Reading a nanobody interface through its swaps

The target is a pyridoxamine 5'-phosphate oxidase N-terminal domain-containing protein from Bacillales.

Target sequence: MTDKQALEKKIIAVLEDNPYCSFGTVEGNQPKVRYMALFHDGLQLHLATSRKTHKVEELQSNPHVFLLAGYDGKWGREVLSIEGTAAVTSDDSLREKVWSKELKRWFSGPDDPDYVILDITPQRIELTSPDMDVQVWER

Starting nanobody, numbered sequentially along the chain: QVQLAESGGGLVQPGGSLRLSCSASGGYDLIQSMGWYRQAPGKQRELVASINFVFGGYTNYADSVKGRFTISRDNVEKRVYLEMNNLKPEDTAVYYCNAELMYPEYWGQGTQVTVSS

Structure prediction before any mutation:
């Protein structure tokens, strides 16, 4: 197992432990951030949202994103800092995979035409350990 | 669902001031950020200012309004304000309140701001 493969397994374990993230986008030249439920398949990341939000509109203009997971105001947990790009998709398989009953408040079902997935490809991931050591993964 | 209502628009002379207010009901505790957008006739809607509810009240401003406009929130009254100073004719637009939740967002119906001699 390579050092990169070992780091990937460690990152995936941290993703599994962190069901939410801070999700950064660029709107014009301004950063915007919100808290979002985080799903993943290996290192590929998935966020649910509505196609009618302005964040979806902005991602079509500027797909660059940043995610922070694991930080809770205290040092003592592993933290992921993720730089990547997002594509908006209505893929049936991804929508079904991410679907949960919490989404019923906002969407009629996994086939709701407004329900979309942000399919996020990481380019660079920094894993910060509780002792402040940083390991860097790059695509 | 969250319902947003704007107020405070009107006609002012250049150099004047206005204070916009946006009230939020039906889910204020689910809002992660609120902001003001504006749209002039024939132009695209643009961000004016936003304020986060979950990241220590972090604010953003369009370059064109920095130093002149201030966004703030009142959690007791469930309102967001836009203080607009030193208004210019270029600030003339319909101003819309926006609220972003984890999955959806909501918009108010808009309030007209006209800056004219």
């Amino acid at each position: 197992m390579t050092d990169k493969q070992a780091l990937e397994k460690k990152i995936i374990a941290v993703l599994e432990d962190n069901p939410y993230c801070s999700f950064g986008t660029v709107e014009g030249n301004q950063p915007k951030v919100r808290y979002m439920a985080l799903f993943h398949d290996g290192l590929q990341l998935h966020l649910a949202t509505s196609r009618k939000t302005h964040k979806v509109e902005e991602l079509q203009s500027n797909p660059h994103v940043f995610l922070l997971a694991g930080y809770d105001g205290k040092w003592g947990r592993e933290v992921l800092s993720i730089e990547g790009t997002a594509a908006v998709t209505s893929d049936d398989s991804l929508r079904e995979k991410v679907w949960s009953k919490e989404l019923k408040r906002w969407f009629s079902g996994p086939d709701d035409p407004d329900y979309v997935i942000l399919d996020i490809t990481p380019q660079r991931i920094e894993l910060t350990s509780p002792d402040m050591d940083v390991q860097v993964w790059e695509r | 669902q969250v319902q947003l209502a704007e107020s405070g628009g009107g006609l002012v002379q250049p150099g004047g001031s206005l204070r916009l207010s946006c009230s939020a009901s039906g889910g204020y505790d689910l809002i992660q950020s609120m902001g003001w957008y504006r749209q002039a006739p024939g132009k695209q809607r643009e961000l004016v200012a936003s304020i986060n509810f979950v990241f220590g009240g972090y604010t953003n401003y369009a370059d064109s309004v920095k130093g002149r406009f201030t966004i703030s929130r009142d959690n007791v009254e469930k309102r967001v304000y836009l203080e607009m100073n030193n208004l210019k004719p270029e600030d003339t637009a319909v101003y819309y309140c926006n609220a972003e939740l984890m999955y959806p967002e909501y918009w108010g119906q808009g309030t007209q701001v006209t800056v004219s001699s």

All structures and binding outcomes here are computed predictions, not measurements.

Q: What does N52L+M102F, in the binder's CDR2 and CDR3, do to the starting baseline?

A: The variant is predicted to bind far worse. In the baseline, N52 only grazes target V33, while M102 rests against target Y20, M36 and A37. A rigid ring may fit there less well than flexible methionine, but the variant has no reliable pose to check.

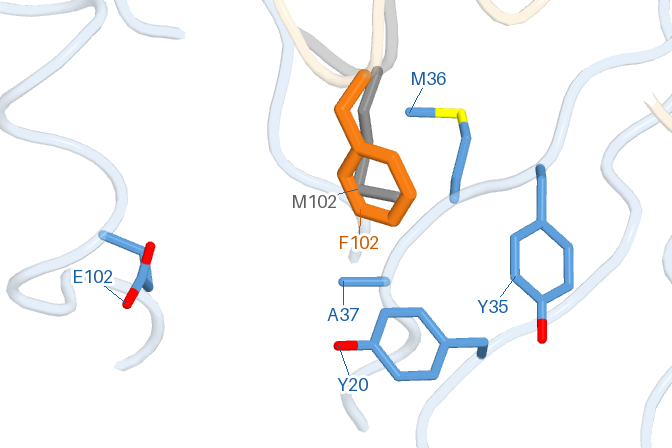
M102F near target Y20, M36 and A37, with the old side chain gray, the new one orange and target residues blue. Throughout, dashed lines are the polar contacts of just the one model drawn; the text counts only contacts that most of the models share.

Q: How does S50T+L101G fare?

A: Predicted binding is worse. Binder position 50 skims target K32 either way, but glycine gives up the leucine's contact with target W106. Binder Y103 also loses its backbone hydrogen bonds to target T49 and S50, perhaps because glycine loosens CDR3.

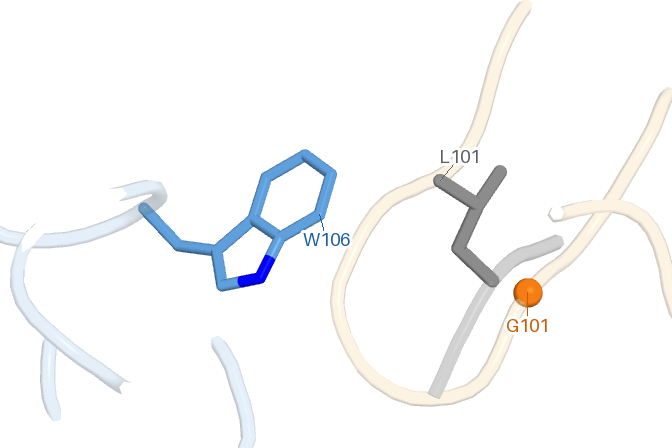
L101G beside target W106.

Q: What about Y58M+E105H, again in CDR2 and CDR3?

A: This pair is predicted to bind far worse, and its placement is uncertain. Baseline Y58 only brushes target P31, whereas E105 lies against target T53 and hydrogen-bonds to target H54, including its backbone. Histidine may be a poor substitute for that acid, though either swap could be responsible.

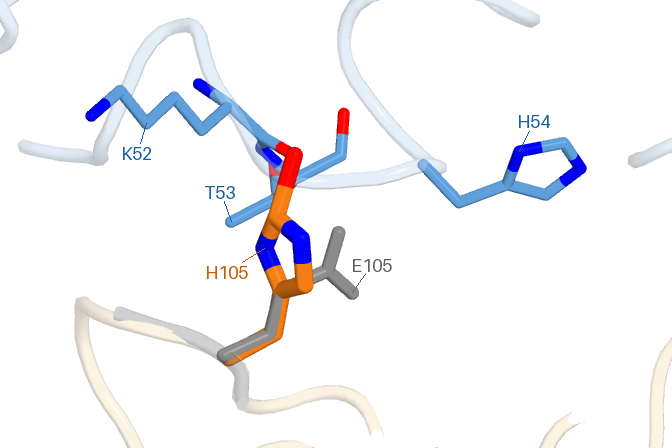
E105H with target K52, T53 and H54.

Q: What follows from S50R+Y103M?

A: Much worse binding is predicted, with no dependable pose. Binder S50 contributes little contact, but Y103 nestles among target A48, L103, W106 and F107 and hydrogen-bonds to target E102. Methionine has neither its ring nor its hydroxyl. The arginine may also be unwelcome near target K32.

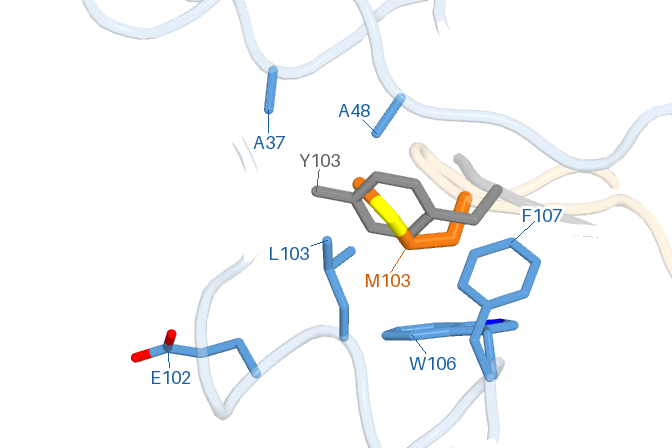
Y103M among target A48, E102, L103, W106 and F107.

Q: How does CDR3 take E100P+Y106W?

A: The variant is expected to bind far worse and cannot be placed with confidence. Binder E100 forms salt bridges with target R34 and K55, which proline cannot make, and proline also constrains the backbone. Binder Y106 has only a glancing contact with target W106, so losing the acid seems the likelier cause.

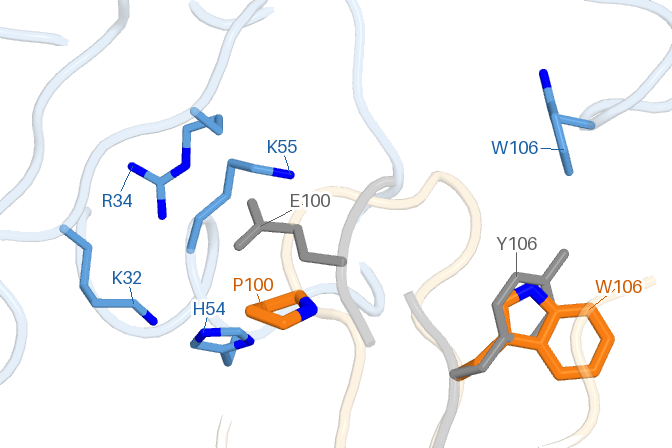
E100P+Y106W laid onto the earlier design's pose, near target R34, K55 and W106.

Q: And N98A+E105D, also within CDR3?

A: Predicted binding is far worse, with no trustworthy pose. Both original binder residues meet target H54, N98 faintly and E105 through hydrogen bonds. Aspartate keeps the charge with less reach, while alanine removes a polar group. This pair alone cannot tell us which matters.

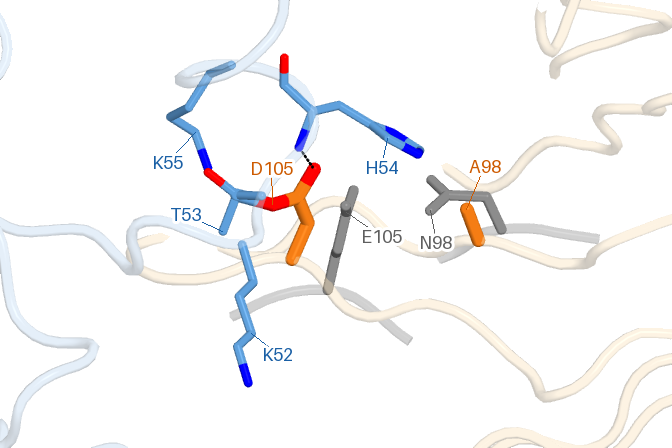
N98A+E105D with target K52, T53, H54 and K55.

Q: What does E100Q+P104R bring?

A: It is predicted to bind worse. Binder R104 gains a salt bridge to target D114 and a hydrogen bond to the backbone of target W106. However, neutral Q100 loses the salt bridges to target R34 and K55, and framework residues Y37, N60 and Y61 lose hydrogen bonds. The gains apparently do not cover the losses.

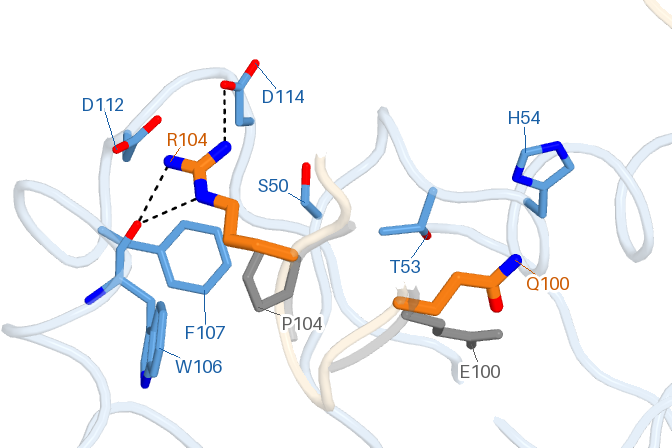
E100Q+P104R with target H54, W106, F107 and D114.

Q: Where does F55Q+E100D land?

A: Worse than the baseline, by prediction. In CDR2, F55 covers target S22, V33, R34 and Y35, while glutamine keeps only a hydrogen bond to S22. Binder D100 makes no lasting target contact, suggesting that this position needs glutamate's length as well as its charge.

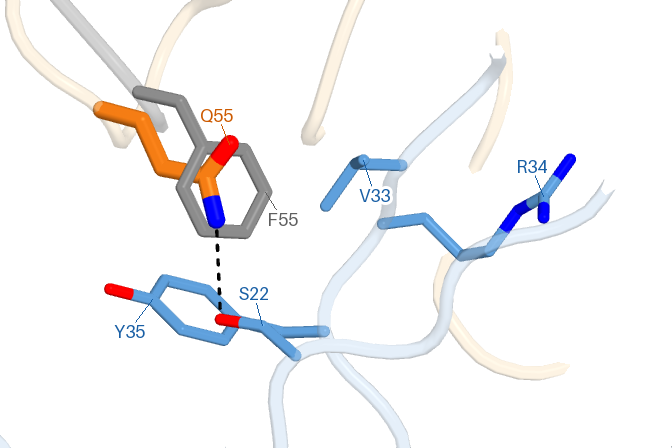
F55Q beside target S22, V33, R34 and Y35.

Q: What happens with N52D+Y103R?

A: The prediction is for much worse binding, without a credible pose. Binder N52 has little contact to lose. Arginine at 103 might pair with target E102, but it would bring a charge into largely nonpolar surroundings that seem to suit tyrosine.

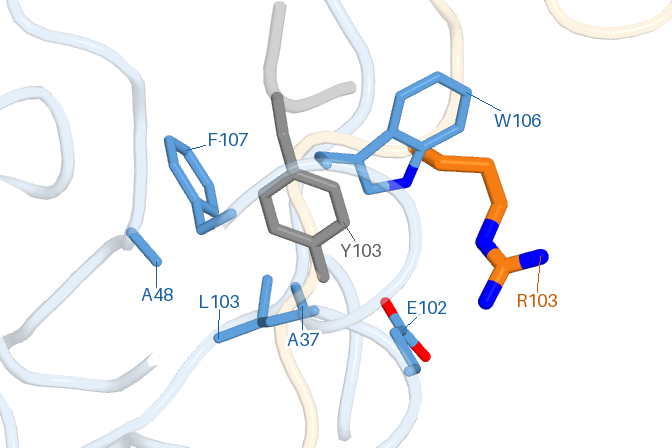
Y103R laid onto the earlier design's pose, among target E102, L103, W106 and F107.

Q: How does V54S+E105D compare?

A: This variant is predicted to bind better and becomes the baseline. Binder S54 touches target Y35, as valine did. D105 keeps the contact with target T53 and the hydrogen bond to the H54 backbone, but loses the other interactions with H54. These contacts do not explain the gain. Since aspartate is tolerated here, the earlier N98A+E105D result probably reflects N98A or that combination.

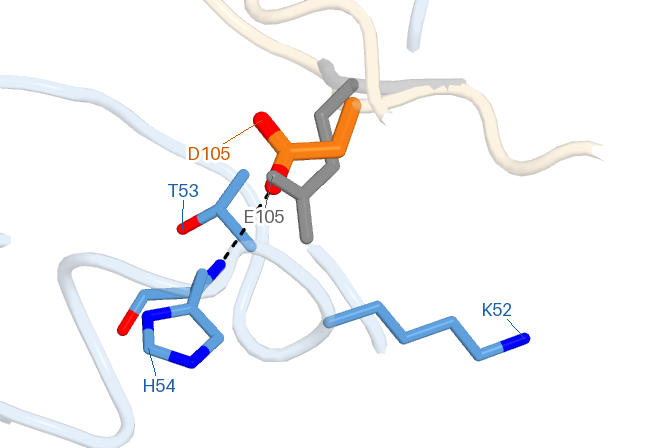
E105D with target K52, T53 and H54.

Q: On this baseline, what does S50Y+Y103H do?

A: Far worse binding is expected, and no pose is convincing. Binder position 50 grows from a small residue at the edge of target K32 into a large ring. Histidine at 103 is shorter and more polar than tyrosine, so it may struggle both to fill the pocket and to reach target E102.

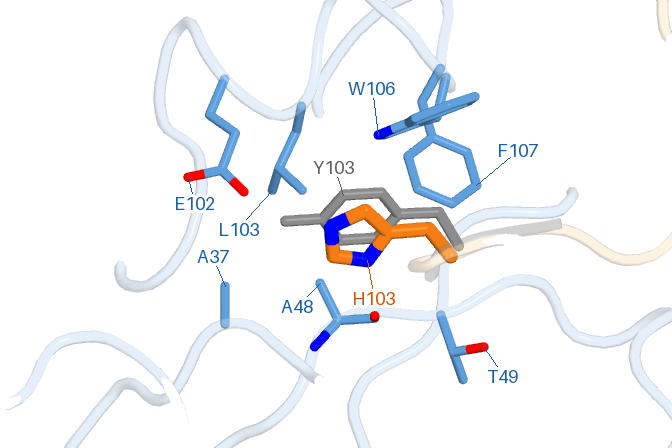
Y103H among target A48, E102, L103, W106 and F107.

Q: And S50Y+P104V?

A: Predicted binding is better, and both swaps join the baseline. Binder Y50 now leans on target K32 and hydrogen-bonds to the backbone of target V33, plausibly filling space that serine left empty. V104 preserves proline's contact with target W106. The result also points to Y103H as the likely problem in the previous variant.

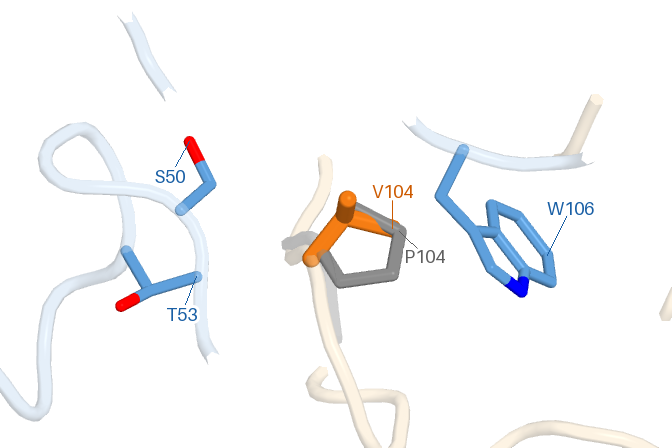
P104V with target S50, T53 and W106.

Q: What comes of Y28F+F55H, in CDR1 and CDR2?

A: The pair is predicted to bind better, so it is carried forward. Binder position 28 has no persistent target contact before or after. H55 keeps a ring against target S22, V33 and Y35, adds contact with R34 and hydrogen-bonds to S22. It thus combines what phenylalanine and glutamine each offered, a plausible though unisolated source of the gain. Elsewhere, binder Q32 gains contact with target R34, while Y50 loses its hydrogen bond.

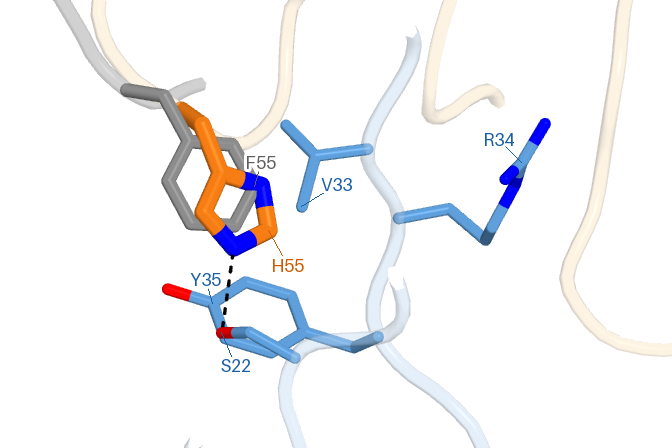
F55H beside target S22, V33, R34 and Y35.

Q: How does Y58R+Y103T turn out?

A: It is predicted to bind far worse. In the current baseline, binder Y58 lies against target V33 and hydrogen-bonds to the backbones of P31 and V33; arginine keeps none of this. T103 retains the backbone bonds to target T49 and S50 but no longer reaches target A48, E102 or L103. Either loss could be costly.

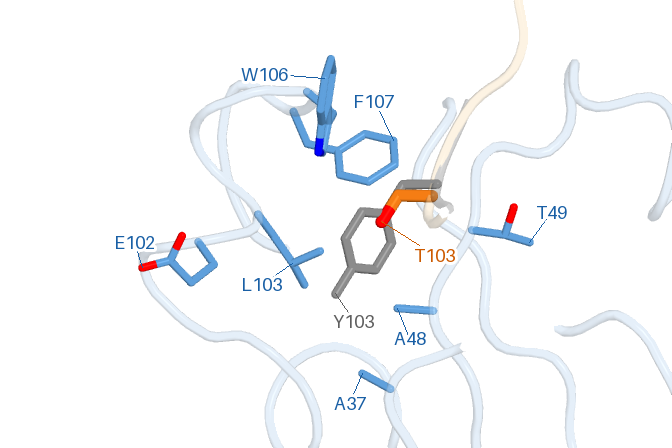
Y103T among target A48, T49, E102, L103, W106 and F107.

Q: What is the effect of Y58G+D105N?

A: Predicted binding is again far worse. Glycine abandons the contacts of binder Y58, and framework N60 loses a hydrogen bond to target Q30. N105 keeps the aspartate's contacts with target T53 and H54. That makes the missing tyrosine the stronger suspect, although the lost charge may also count.

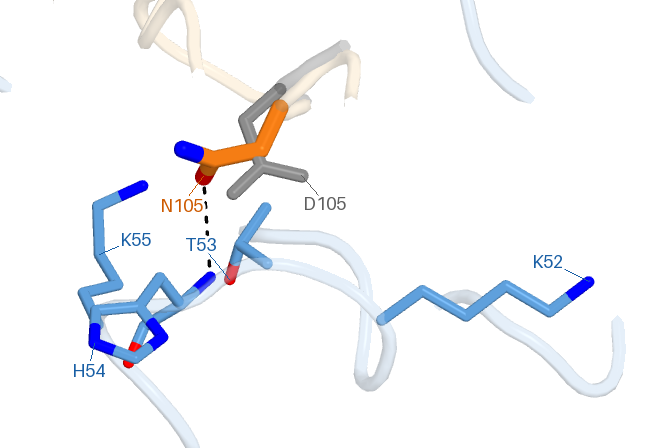
D105N with target K52, T53, H54 and K55.

The best design overall carries Y28F+S50Y+V54S+F55H+P104V+E105D. It is predicted to bind far better than the start, with a confidently modelled interface.

Final sequence: QVQLAESGGGLVQPGGSLRLSCSASGGFDLIQSMGWYRQAPGKQRELVAYINFSHGGYTNYADSVKGRFTISRDNVEKRVYLEMNNLKPEDTAVYYCNAELMYVDYWGQGTQVTVSS

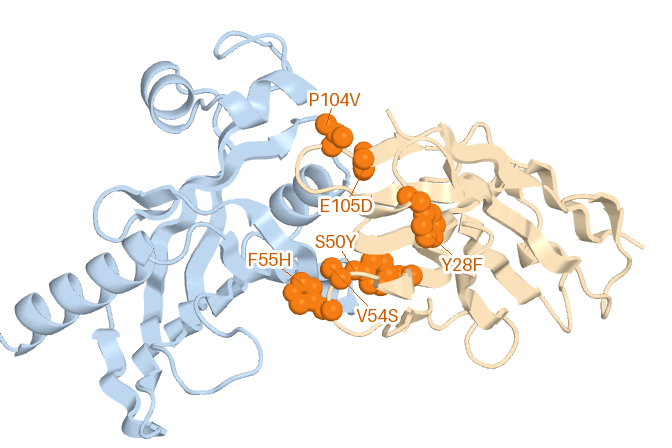
The final complex, with the target pale blue, the binder pale orange and side chains that differ from the start as orange spheres.

What does this target want from a binder? In CDR3, the predictions favor tyrosine at 103, with its ring in the pocket by target W106 and F107 and its hydroxyl toward target E102. They favor glutamate at 100, long enough to reach target R34 and K55. Nonpolar L101, M102 and V104 meet target W106 and the patch around Y20 and M36, while an acid at 105 sits by target T53 and H54.

Along the target stretch from P31 to Y35, the predictions favor CDR2 rings that can also hydrogen-bond: Y50, H55 and Y58. Binder Q32 adds contact with target R34 and Y35, and framework Y37, L47, N60 and Y61 hold the region around target E27 and Q30, though none of these was varied.

The predictions argue against replacing binder Y103 or Y58, shortening or neutralizing E100, or putting glycine at 101. Swaps at N52, N98 and M102 also appear only in poorer variants. Because every swap came with a partner, these preferences remain inferences from pairs.